Client: A phenylalanine on my target touches both helices of my starting minibinder. The target is a DUF2087 domain-containing protein from Bacilli.

Target sequence: HRLVVLEELSGHFDVGTTYTEKEVNDKLTPFYDDYAVLRRYLIEYGFLERSADGSSYWRKGETGMDSKDYKKQMKQLAKEVKTEGGVYQIKNLHNDKIYIGSTPNIKTLNGVKFTLKTNTHQNKELQNEWNTYGADAFSIEMLETIKREEEKALSKKDLLKLEAKWLEKLQPYGEKGYHSPKADTKEK

Starting binder: QDDFDIKGIMLFAAFWLKDIEDMEEEIEEMEKKGKDASKLKKKLKIRKKNYLKQLVYVMMLEDQ

Computed backbone of the complex, before any changes:
């Protein structure tokens, strides 16, 4: 896992270009708050090199490393997990605004919470309020679960249909929530 | 309590990667039909960047 992540990060640097430490930091800061740790990892694992006095950094030459096996393993992970999926609610307890989402697997809710912690959630309004009020101001709970029957797969269509039902029921728009009516219904 | 289950986080990341791949296929089909995919390409770039950021944070959790 670590090598694949570091290789992907190294792809943000051009082969044959020399960078200052500040320029390296500026390229890494979007990915982690303590970018100096990332910079140290990239040096330690051989993806970047630096001069003895630390004045210059450069990408170690093109490796041609193929991450296709990693992507294949991730796809298999998503297929082999057997569990319940459904529709969940994230509620801001301070203002009662809600976000409605769906998941094929309730174990992914830890990942949803982690996206909010790491400032990577897709809903910007929810993310901004999470950052403002803090994690303790929010509740996350399942509204409805669908048990995976032995011979039936939980499809994306089934989840979107169930999600649409809850969006219609709860109307989480404007002051009531983090959704936009046009983004969720029309067009597409 | 901020104790995150790495397995659940990686499962979420696996579905995120699938979403990225679906977007790449949609862009490819739009371009085959001569449609303008520039908005979707911008969304994809942001999704990929945040995906990598998420993986970096998982890496740091595993190192604790």
């Amino acid at each position: 896992h670590r090598l694949v992540v570091l290789e992907e990060l190294s792809g943000h640097f051009d082969v044959g270009t020399t960078y200052t430490e500040k320029e390296v930091n500026d390229k890494l800061t979007p990915f982690y708050d303590d970018y100096a740790v990332l910079r140290r990892y990239l040096i330690e694992y051989g993806f970047l090199e630096r001069s003895a006095d630390g004045s210059s950094y450069w990408r170690k030459g093109e490796t041609g490393m193929d991450s296709k096996d990693y992507k294949k393993q991730m796809k298999q992970l998503a297929k082999e997990v057997k569990t319940e999926g459904g529709v969940y609610q994230i509620k801001n307890l301070h203002n009662d605004k809600i976000y409605i989402g769906s998941t094929p697997n309730i174990k992914t809710l830890n990942g949803v919470k982690f996206t909010l912690k790491t400032n990577t959630h897709q809903n910007k309004e929810l993310q901004n309020e999470w950052n403002t009020y803090g994690a303790d101001a929010f509740s996350i709970e399942m509204l409805e679960t669908i048990k995976r029957e032995e011979e039936k797969a939980l499809s994306k269509k089934d989840l979107l249909k169930l999600e649409a039902k809850w969006l219609e029921k709860l109307q989480p728009y404007g002051e009531k929530g983090y959704h936009s009516p046009k983004a969720d219904t029309k067009e597409k | 309590q901020d104790d995150f289950d790495i397995k659940g986080i990686m499962l979420f990341a696996a579905f995120w990667l699938k979403d990225i791949e679906d977007m790449e296929e949609e862009i490819e089909e739009m371009e085959k039909k001569g449609k303008d995919a520039s908005k979707l390409k911008k969304k994809l770039k942001i999704r990929k960047k945040n995906y990598l950021k998420q993986l970096v944070y998982v890496m740091m959790l595993e190192d604790q």

How do they fit together?

Consultant: Structures and outcomes here are all computed predictions, with nothing measured in a lab. That residue is target Phe114. The binder's first helix lies against the target helices bearing Phe114 and Met74, while its second extends across target Phe31, Tyr32 and Tyr41. Every substitution is in the binder, and each mutant is compared with the template, the best design so far.

Client: What does p.Ile9Gln + p.Phe12Ser do?

Consultant: In the first helix, Ile9 touches target Gly111 and Phe114, and Phe12 covers target Thr108, Gly111, Val112 and Thr115. Predicted binding is reduced. Gln9 only grazes the target, and Ser12 hydrogen-bonds to the target's Gly111 backbone, probably a poor exchange for nonpolar packing.

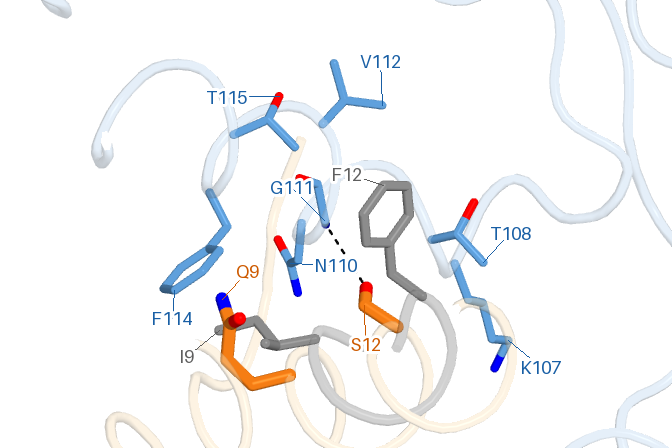
The p.Ile9Gln + p.Phe12Ser sites near target Gly111 and Phe114, with old side chains gray, new ones orange and target residues blue. In every panel, a dashed line is a polar contact in that particular model; some don't hold up in repeat predictions, and the text doesn't count them.

Client: And p.Trp16Lys + p.Tyr57Glu?

Consultant: Trp16 rests on target Thr115, and Tyr57, in the second helix, on target Tyr32, Phe114 and Thr118. This mutant is a poorer predicted binder. Glu57 keeps those neighbours, while Lys16 merely brushes target Gln122. Losing either broad ring could be responsible.

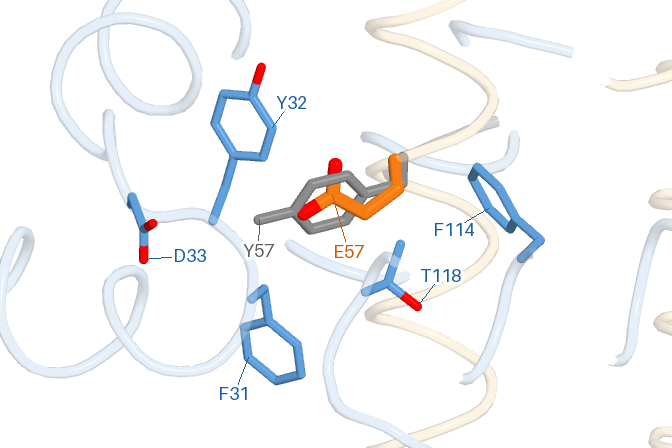
The p.Tyr57Glu site among target Tyr32, Phe114 and Thr118.

Client: What about p.Phe4Lys + p.Phe15Tyr?

Consultant: Phe4, in the binder's opening loop, touches target Lys113, Phe114 and Lys117, while Phe15 meets target Ala78, Pro104 and Thr108. Predicted binding is improved, making this the template. Tyr15 keeps the same partners and Lys4 has no lasting ones, so the contacts leave the gain unexplained.

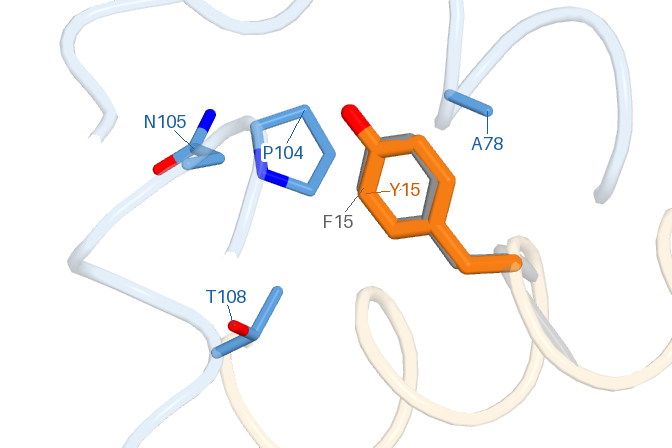
The p.Phe15Tyr site beside target Ala78, Pro104 and Thr108.

Client: How does p.Ala14Ile + p.Glu21Tyr fare?

Consultant: Along the first helix, Ala14 sits against target Met74, and Glu21 forms a salt bridge with target Lys75. The mutant is predicted to bind far worse and cannot be placed reliably on the target. Crowding by the branched isoleucine or loss of the charge pair are plausible causes.

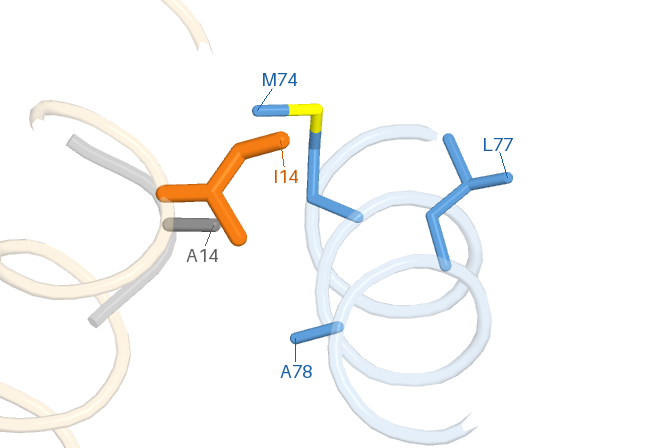
The p.Ala14Ile site facing target Met74, Leu77 and Ala78.

Client: And p.Asp3Arg + p.Tyr15Trp?

Consultant: Loop residue Asp3 makes a salt bridge with target Lys117, and Tyr15 touches target Ala78, Pro104 and Thr108. Predicted binding is reduced. Arg3 finds no stable partner, though binder Asp2 takes over the bridge, and Trp15 loses target Thr108. The charge reversal or the bulkier ring may fit less well.

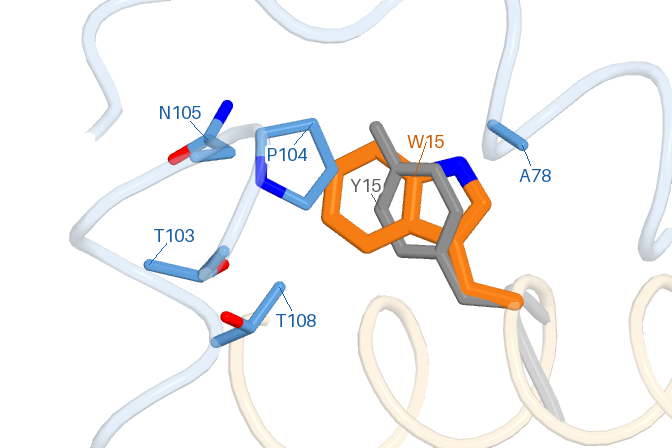
The p.Tyr15Trp site with target Ala78, Pro104 and Thr108.

Client: What happens with p.Gln54Asp + p.Leu55Met?

Consultant: In the second helix, Gln54 touches target Phe114 and hydrogen-bonds to target Thr120, while Leu55 skims target Val5 and Tyr70. This is a better predicted binder and becomes the template. Asp54 hydrogen-bonds to both target Thr118 and Thr120, Met55 meets target His1 through packing and a backbone hydrogen bond, and binder Tyr51 bonds to target Tyr70. The added hydrogen bonds may explain the gain, though neither substitution can be credited alone.

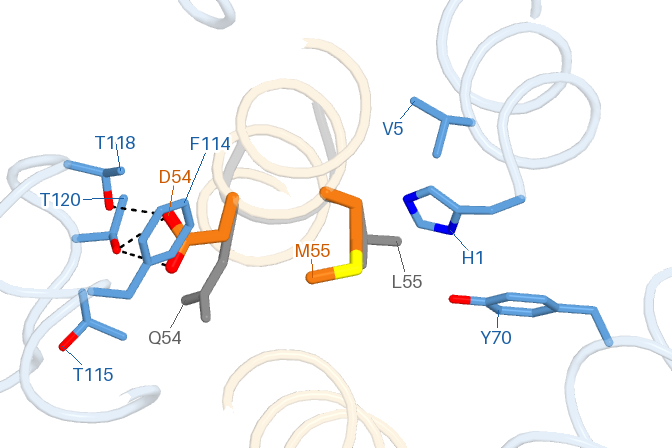
The p.Gln54Asp + p.Leu55Met sites with target His1, Phe114, Thr118 and Thr120.

Client: What about p.Gly8Asp + p.Arg47Trp?

Consultant: Gly8 lightly touches the target around Lys107 and Asn110, and Arg47 lies against target Gln122. Predicted binding is essentially unchanged, so the template stays. Trp47 keeps that contact and Asp8 hydrogen-bonds to target Asn110, but binder Ile9 loses target Asn110 and Gly111, perhaps cancelling any benefit.

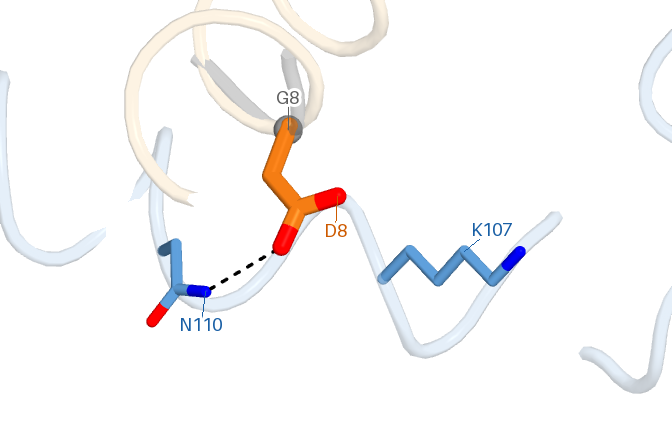
The p.Gly8Asp site beside target Lys107 and Asn110.

Client: And p.Leu11Phe + p.Val56Ile?

Consultant: Leu11 nestles among target Leu77, Glu80, Asn105 and Thr108, and Val56 among target Val5, Leu9, Phe31, Tyr32 and Leu38. The result is a far poorer predicted binder, with no dependable docked arrangement. Both side chains grow, so one or both may overfill their sites.

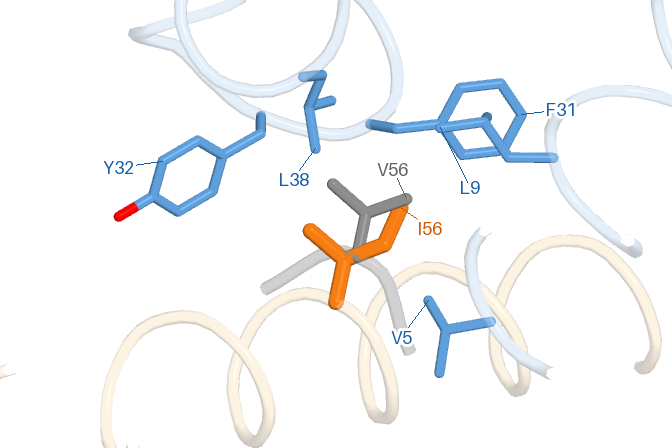
The p.Val56Ile site amid target Val5, Leu9, Phe31, Tyr32 and Leu38.

Client: What comes of p.Lys18Met + p.Lys49Arg + p.Asn50Asp?

Consultant: Lys18 has no persistent contact, Lys49 touches target Phe31, and Asn50 touches target Thr120. The mutant is predicted to bind better and takes over as template. Arg49 and Asp50 keep those partners, while Met18 and binder Glu21 now lie against target Lys75. Covering that lysine's hydrocarbon stem may help, but the substitutions' effects cannot be separated.

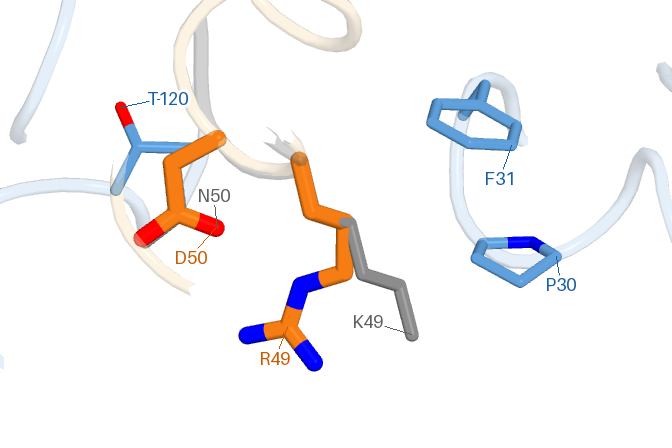
The p.Lys49Arg + p.Asn50Asp sites near target Pro30, Phe31 and Thr120.

Client: And p.Met18Lys + p.Tyr51Leu?

Consultant: Met18 leans on target Lys75, and Tyr51 just reaches target Met74. Predicted binding is greatly reduced. Neither replacement holds a contact, and binder Glu21 loses its packing against target Lys75. Lys18 may repel that lysine, but earlier templates carry it too, so losing the tyrosine may also matter.

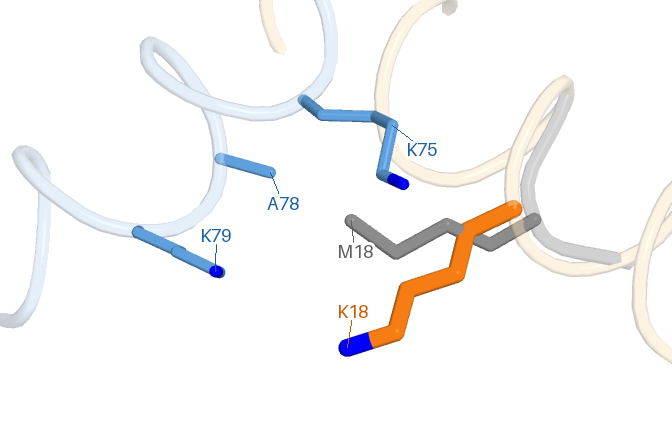
The p.Met18Lys site near target Lys75, Ala78 and Lys79.

Client: How about p.Ile9Leu + p.Asp54Asn?

Consultant: Ile9 touches target Asn110, Gly111 and Phe114, and Asp54 bonds to target Thr118 and Thr120. The mutant is predicted to bind about as well and is not carried forward. Both new residues touch target Phe114, and Asn54 retains only the Thr118 bond. Similar size and chemistry probably preserve enough of the fit.

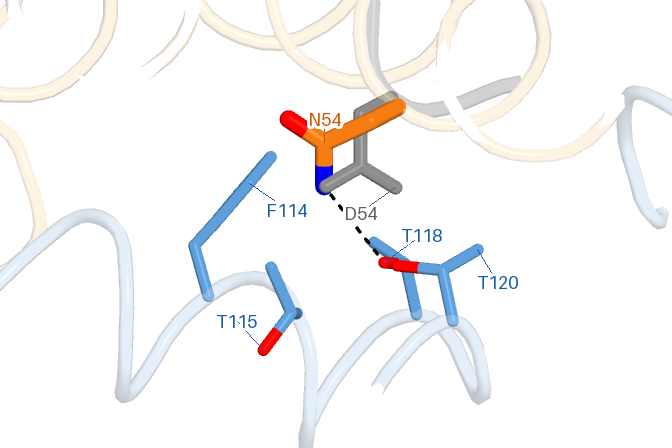
The p.Asp54Asn site with target Phe114, Thr118 and Thr120.

Client: What does p.Phe12Leu + p.Arg47Leu + p.Glu62Arg do?

Consultant: Phe12 covers the target helix around Gly111, Arg47 hydrogen-bonds to target Gln122, and Glu62 grazes target His1. Predicted binding is sharply reduced, and the binder's placement becomes uncertain. Leucine may not cover the flat glycine patch as a ring does, though the other substitutions could contribute.

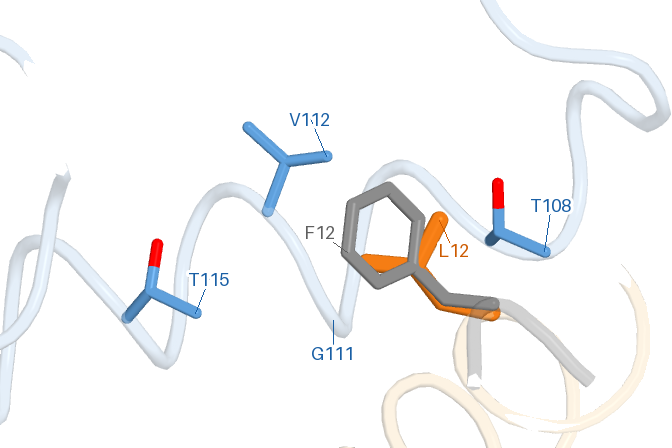
The p.Phe12Leu site over target Thr108, Gly111, Val112 and Thr115.

Client: And p.Phe12Glu + p.Glu62Pro?

Consultant: Again Phe12 starts on that patch, and Glu62 near target His1. This is a much poorer predicted binder. Glu12 keeps only target Thr108, Pro62 has no regular partner, and binder Ile9 loses target Asn110 and Phe114. A charge probably suits the patch badly, and proline may disturb the second helix's end.

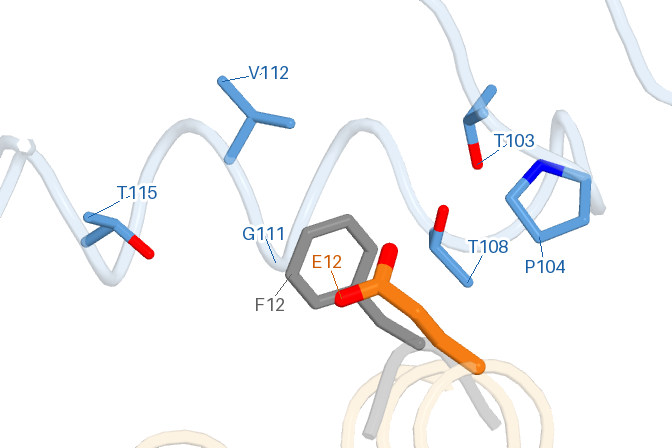
The p.Phe12Glu site with target Thr108, Gly111, Val112 and Thr115.

Client: What about p.Ala14Ser + p.Tyr15His?

Consultant: Ala14 meets target Met74, and Tyr15 meets target Ala78, Pro104 and Thr108. Predicted binding holds about level, and the template stands. Ser14 adds target Leu77 and Ala78, while His15 gives up target Thr108. A small residue and a modest ring seem sufficient, so losing that threonine contact is unlikely to explain the Trp15 mutant by itself.

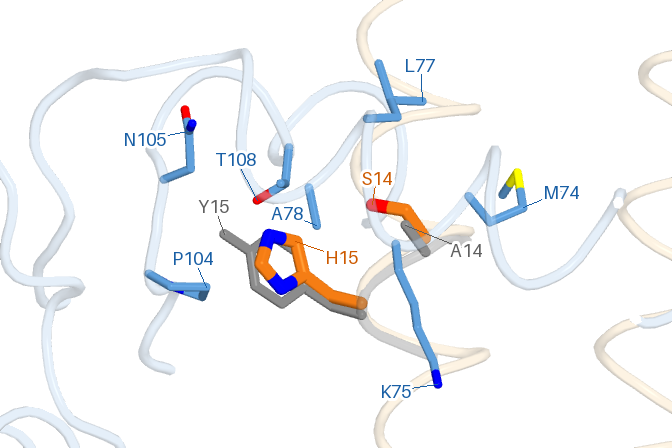
The p.Ala14Ser + p.Tyr15His sites near target Met74, Ala78 and Pro104.

Client: How does p.Asp54Glu + p.Leu61Ala fare?

Consultant: Both original residues touch target Phe114, with Asp54 also bonding to target Thr118 and Thr120. The mutant is predicted to bind much worse. Glu54 keeps both hydrogen bonds, but Ala61 falls short of the target. Lost cover on the phenylalanine is a likely cause, though the longer acid may also strain the fit.

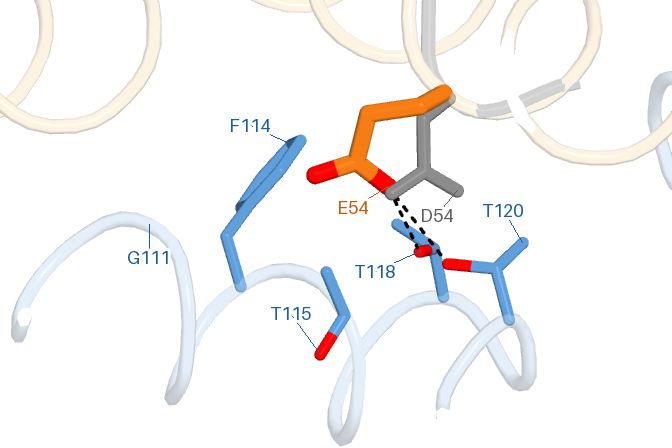
The p.Asp54Glu site beside target Phe114, Thr115, Thr118 and Thr120.

Client: And p.Ala13Leu + p.Asp54Pro?

Consultant: Ala13 brushes target Met74, while Asp54 links target Thr118 and Thr120. Predicted binding is greatly reduced. Leu13 gains nothing, and Pro54 keeps only target Phe114. Proline cannot make those hydrogen bonds and probably distorts the second helix, where binder Tyr57 and Asp63 also lose contacts.

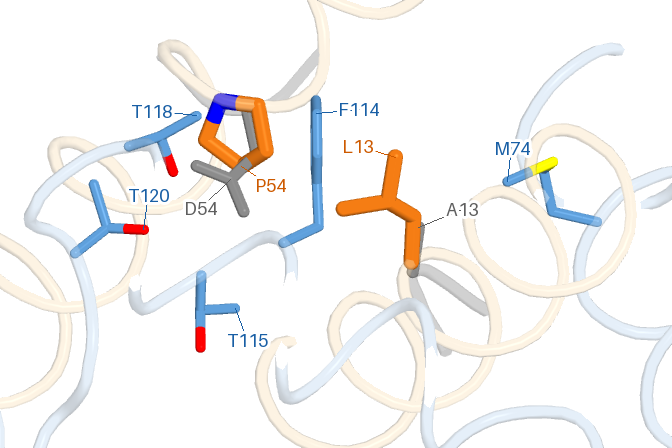
The p.Ala13Leu + p.Asp54Pro sites with target Met74, Phe114, Thr118 and Thr120.

Client: What happens with p.Lys53Ile + p.Val58Ile?

Consultant: Lys53 lies against target Phe31 and Thr120 and hydrogen-bonds to the target's Thr118 backbone, while Val58 touches target Phe114. This is a poorer predicted binder. Ile53 keeps the packing without the bond, and Ile58 adds target His1. The missing bond or the extra branched bulk may be the cost.

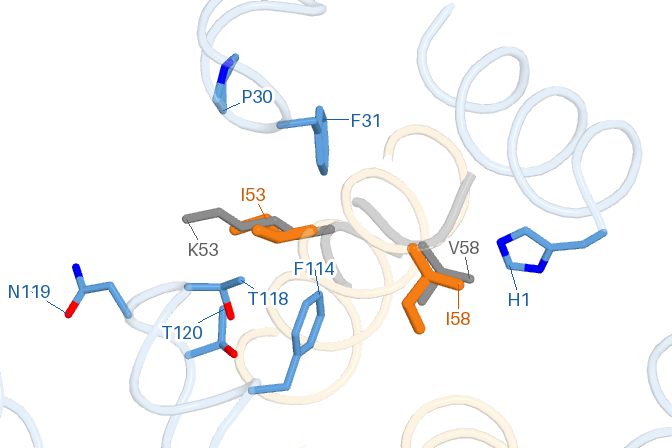
The p.Lys53Ile + p.Val58Ile sites near target His1, Phe31, Phe114 and Thr118.

Client: And p.Leu11Gln + p.Asp50Ser?

Consultant: Leu11 sits among target Ala78, Asn105 and Thr108, and Asp50 against target Thr120. The mutant is predicted to bind far worse, leaving no trustworthy arrangement to inspect. Burying a polar glutamine may be costly, but the serine's role is unresolved.

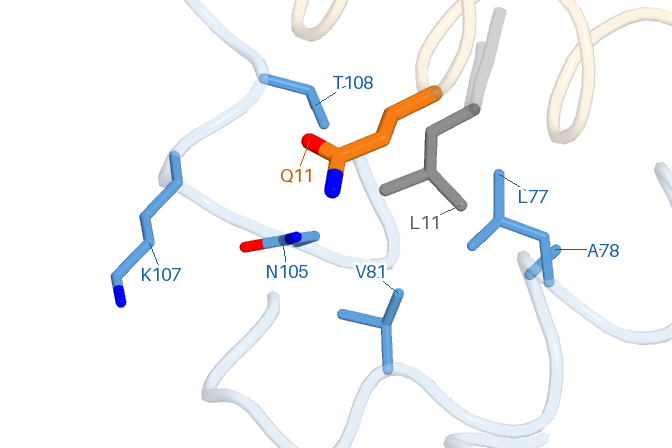
The p.Leu11Gln site among target Leu77, Ala78, Val81, Asn105 and Thr108.

Client: Which design is best overall?

Consultant: The template carrying p.Phe4Lys + p.Phe15Tyr + p.Lys18Met + p.Lys49Arg + p.Asn50Asp + p.Gln54Asp + p.Leu55Met. It is a far better predicted binder than the starting design, with a confidently modelled interface.

Final binder: QDDKDIKGIMLFAAYWLMDIEDMEEEIEEMEKKGKDASKLKKKLKIRKRDYLKDMVYVMMLEDQ

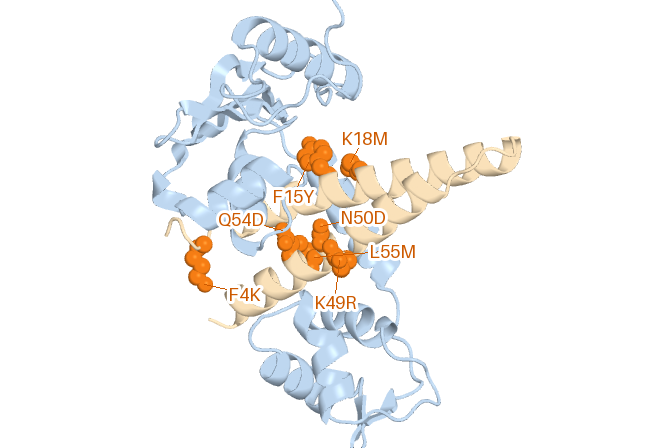
The whole final complex, with the target pale blue, the binder pale orange and side chains that differ from the start as orange spheres.

Client: So what does this target want from a binder?

Consultant: Because the substitutions come in groups, preferences at single positions are inferences. The predictions favor nonpolar cover around target Phe114, from binder Ile9 or Leu9, Tyr57, Val58 and Leu61. On the binder's first helix, they favor Phe12 over target Gly111, leucine at 11, a small residue at 14 and a single ring at 15, with Met18 and Glu21 beside target Lys75.

On the second helix, they favor a short hydrogen-bonding residue at 54, aspartate or asparagine, flanked by Lys53 and Met55, with Tyr51 retained. Binder Val56, Met59 and Met60 fill the hydrophobic surface around target Val5, Tyr32, Leu38 and Tyr41, and binder Asp63 pairs with target Arg2, although 59, 60 and 63 are never varied.

The predictions favor avoiding proline in that helix, extra bulk at binder positions 11, 14 and 56, polar residues at 11 and 12, and trimming the side chains that cover target Phe114.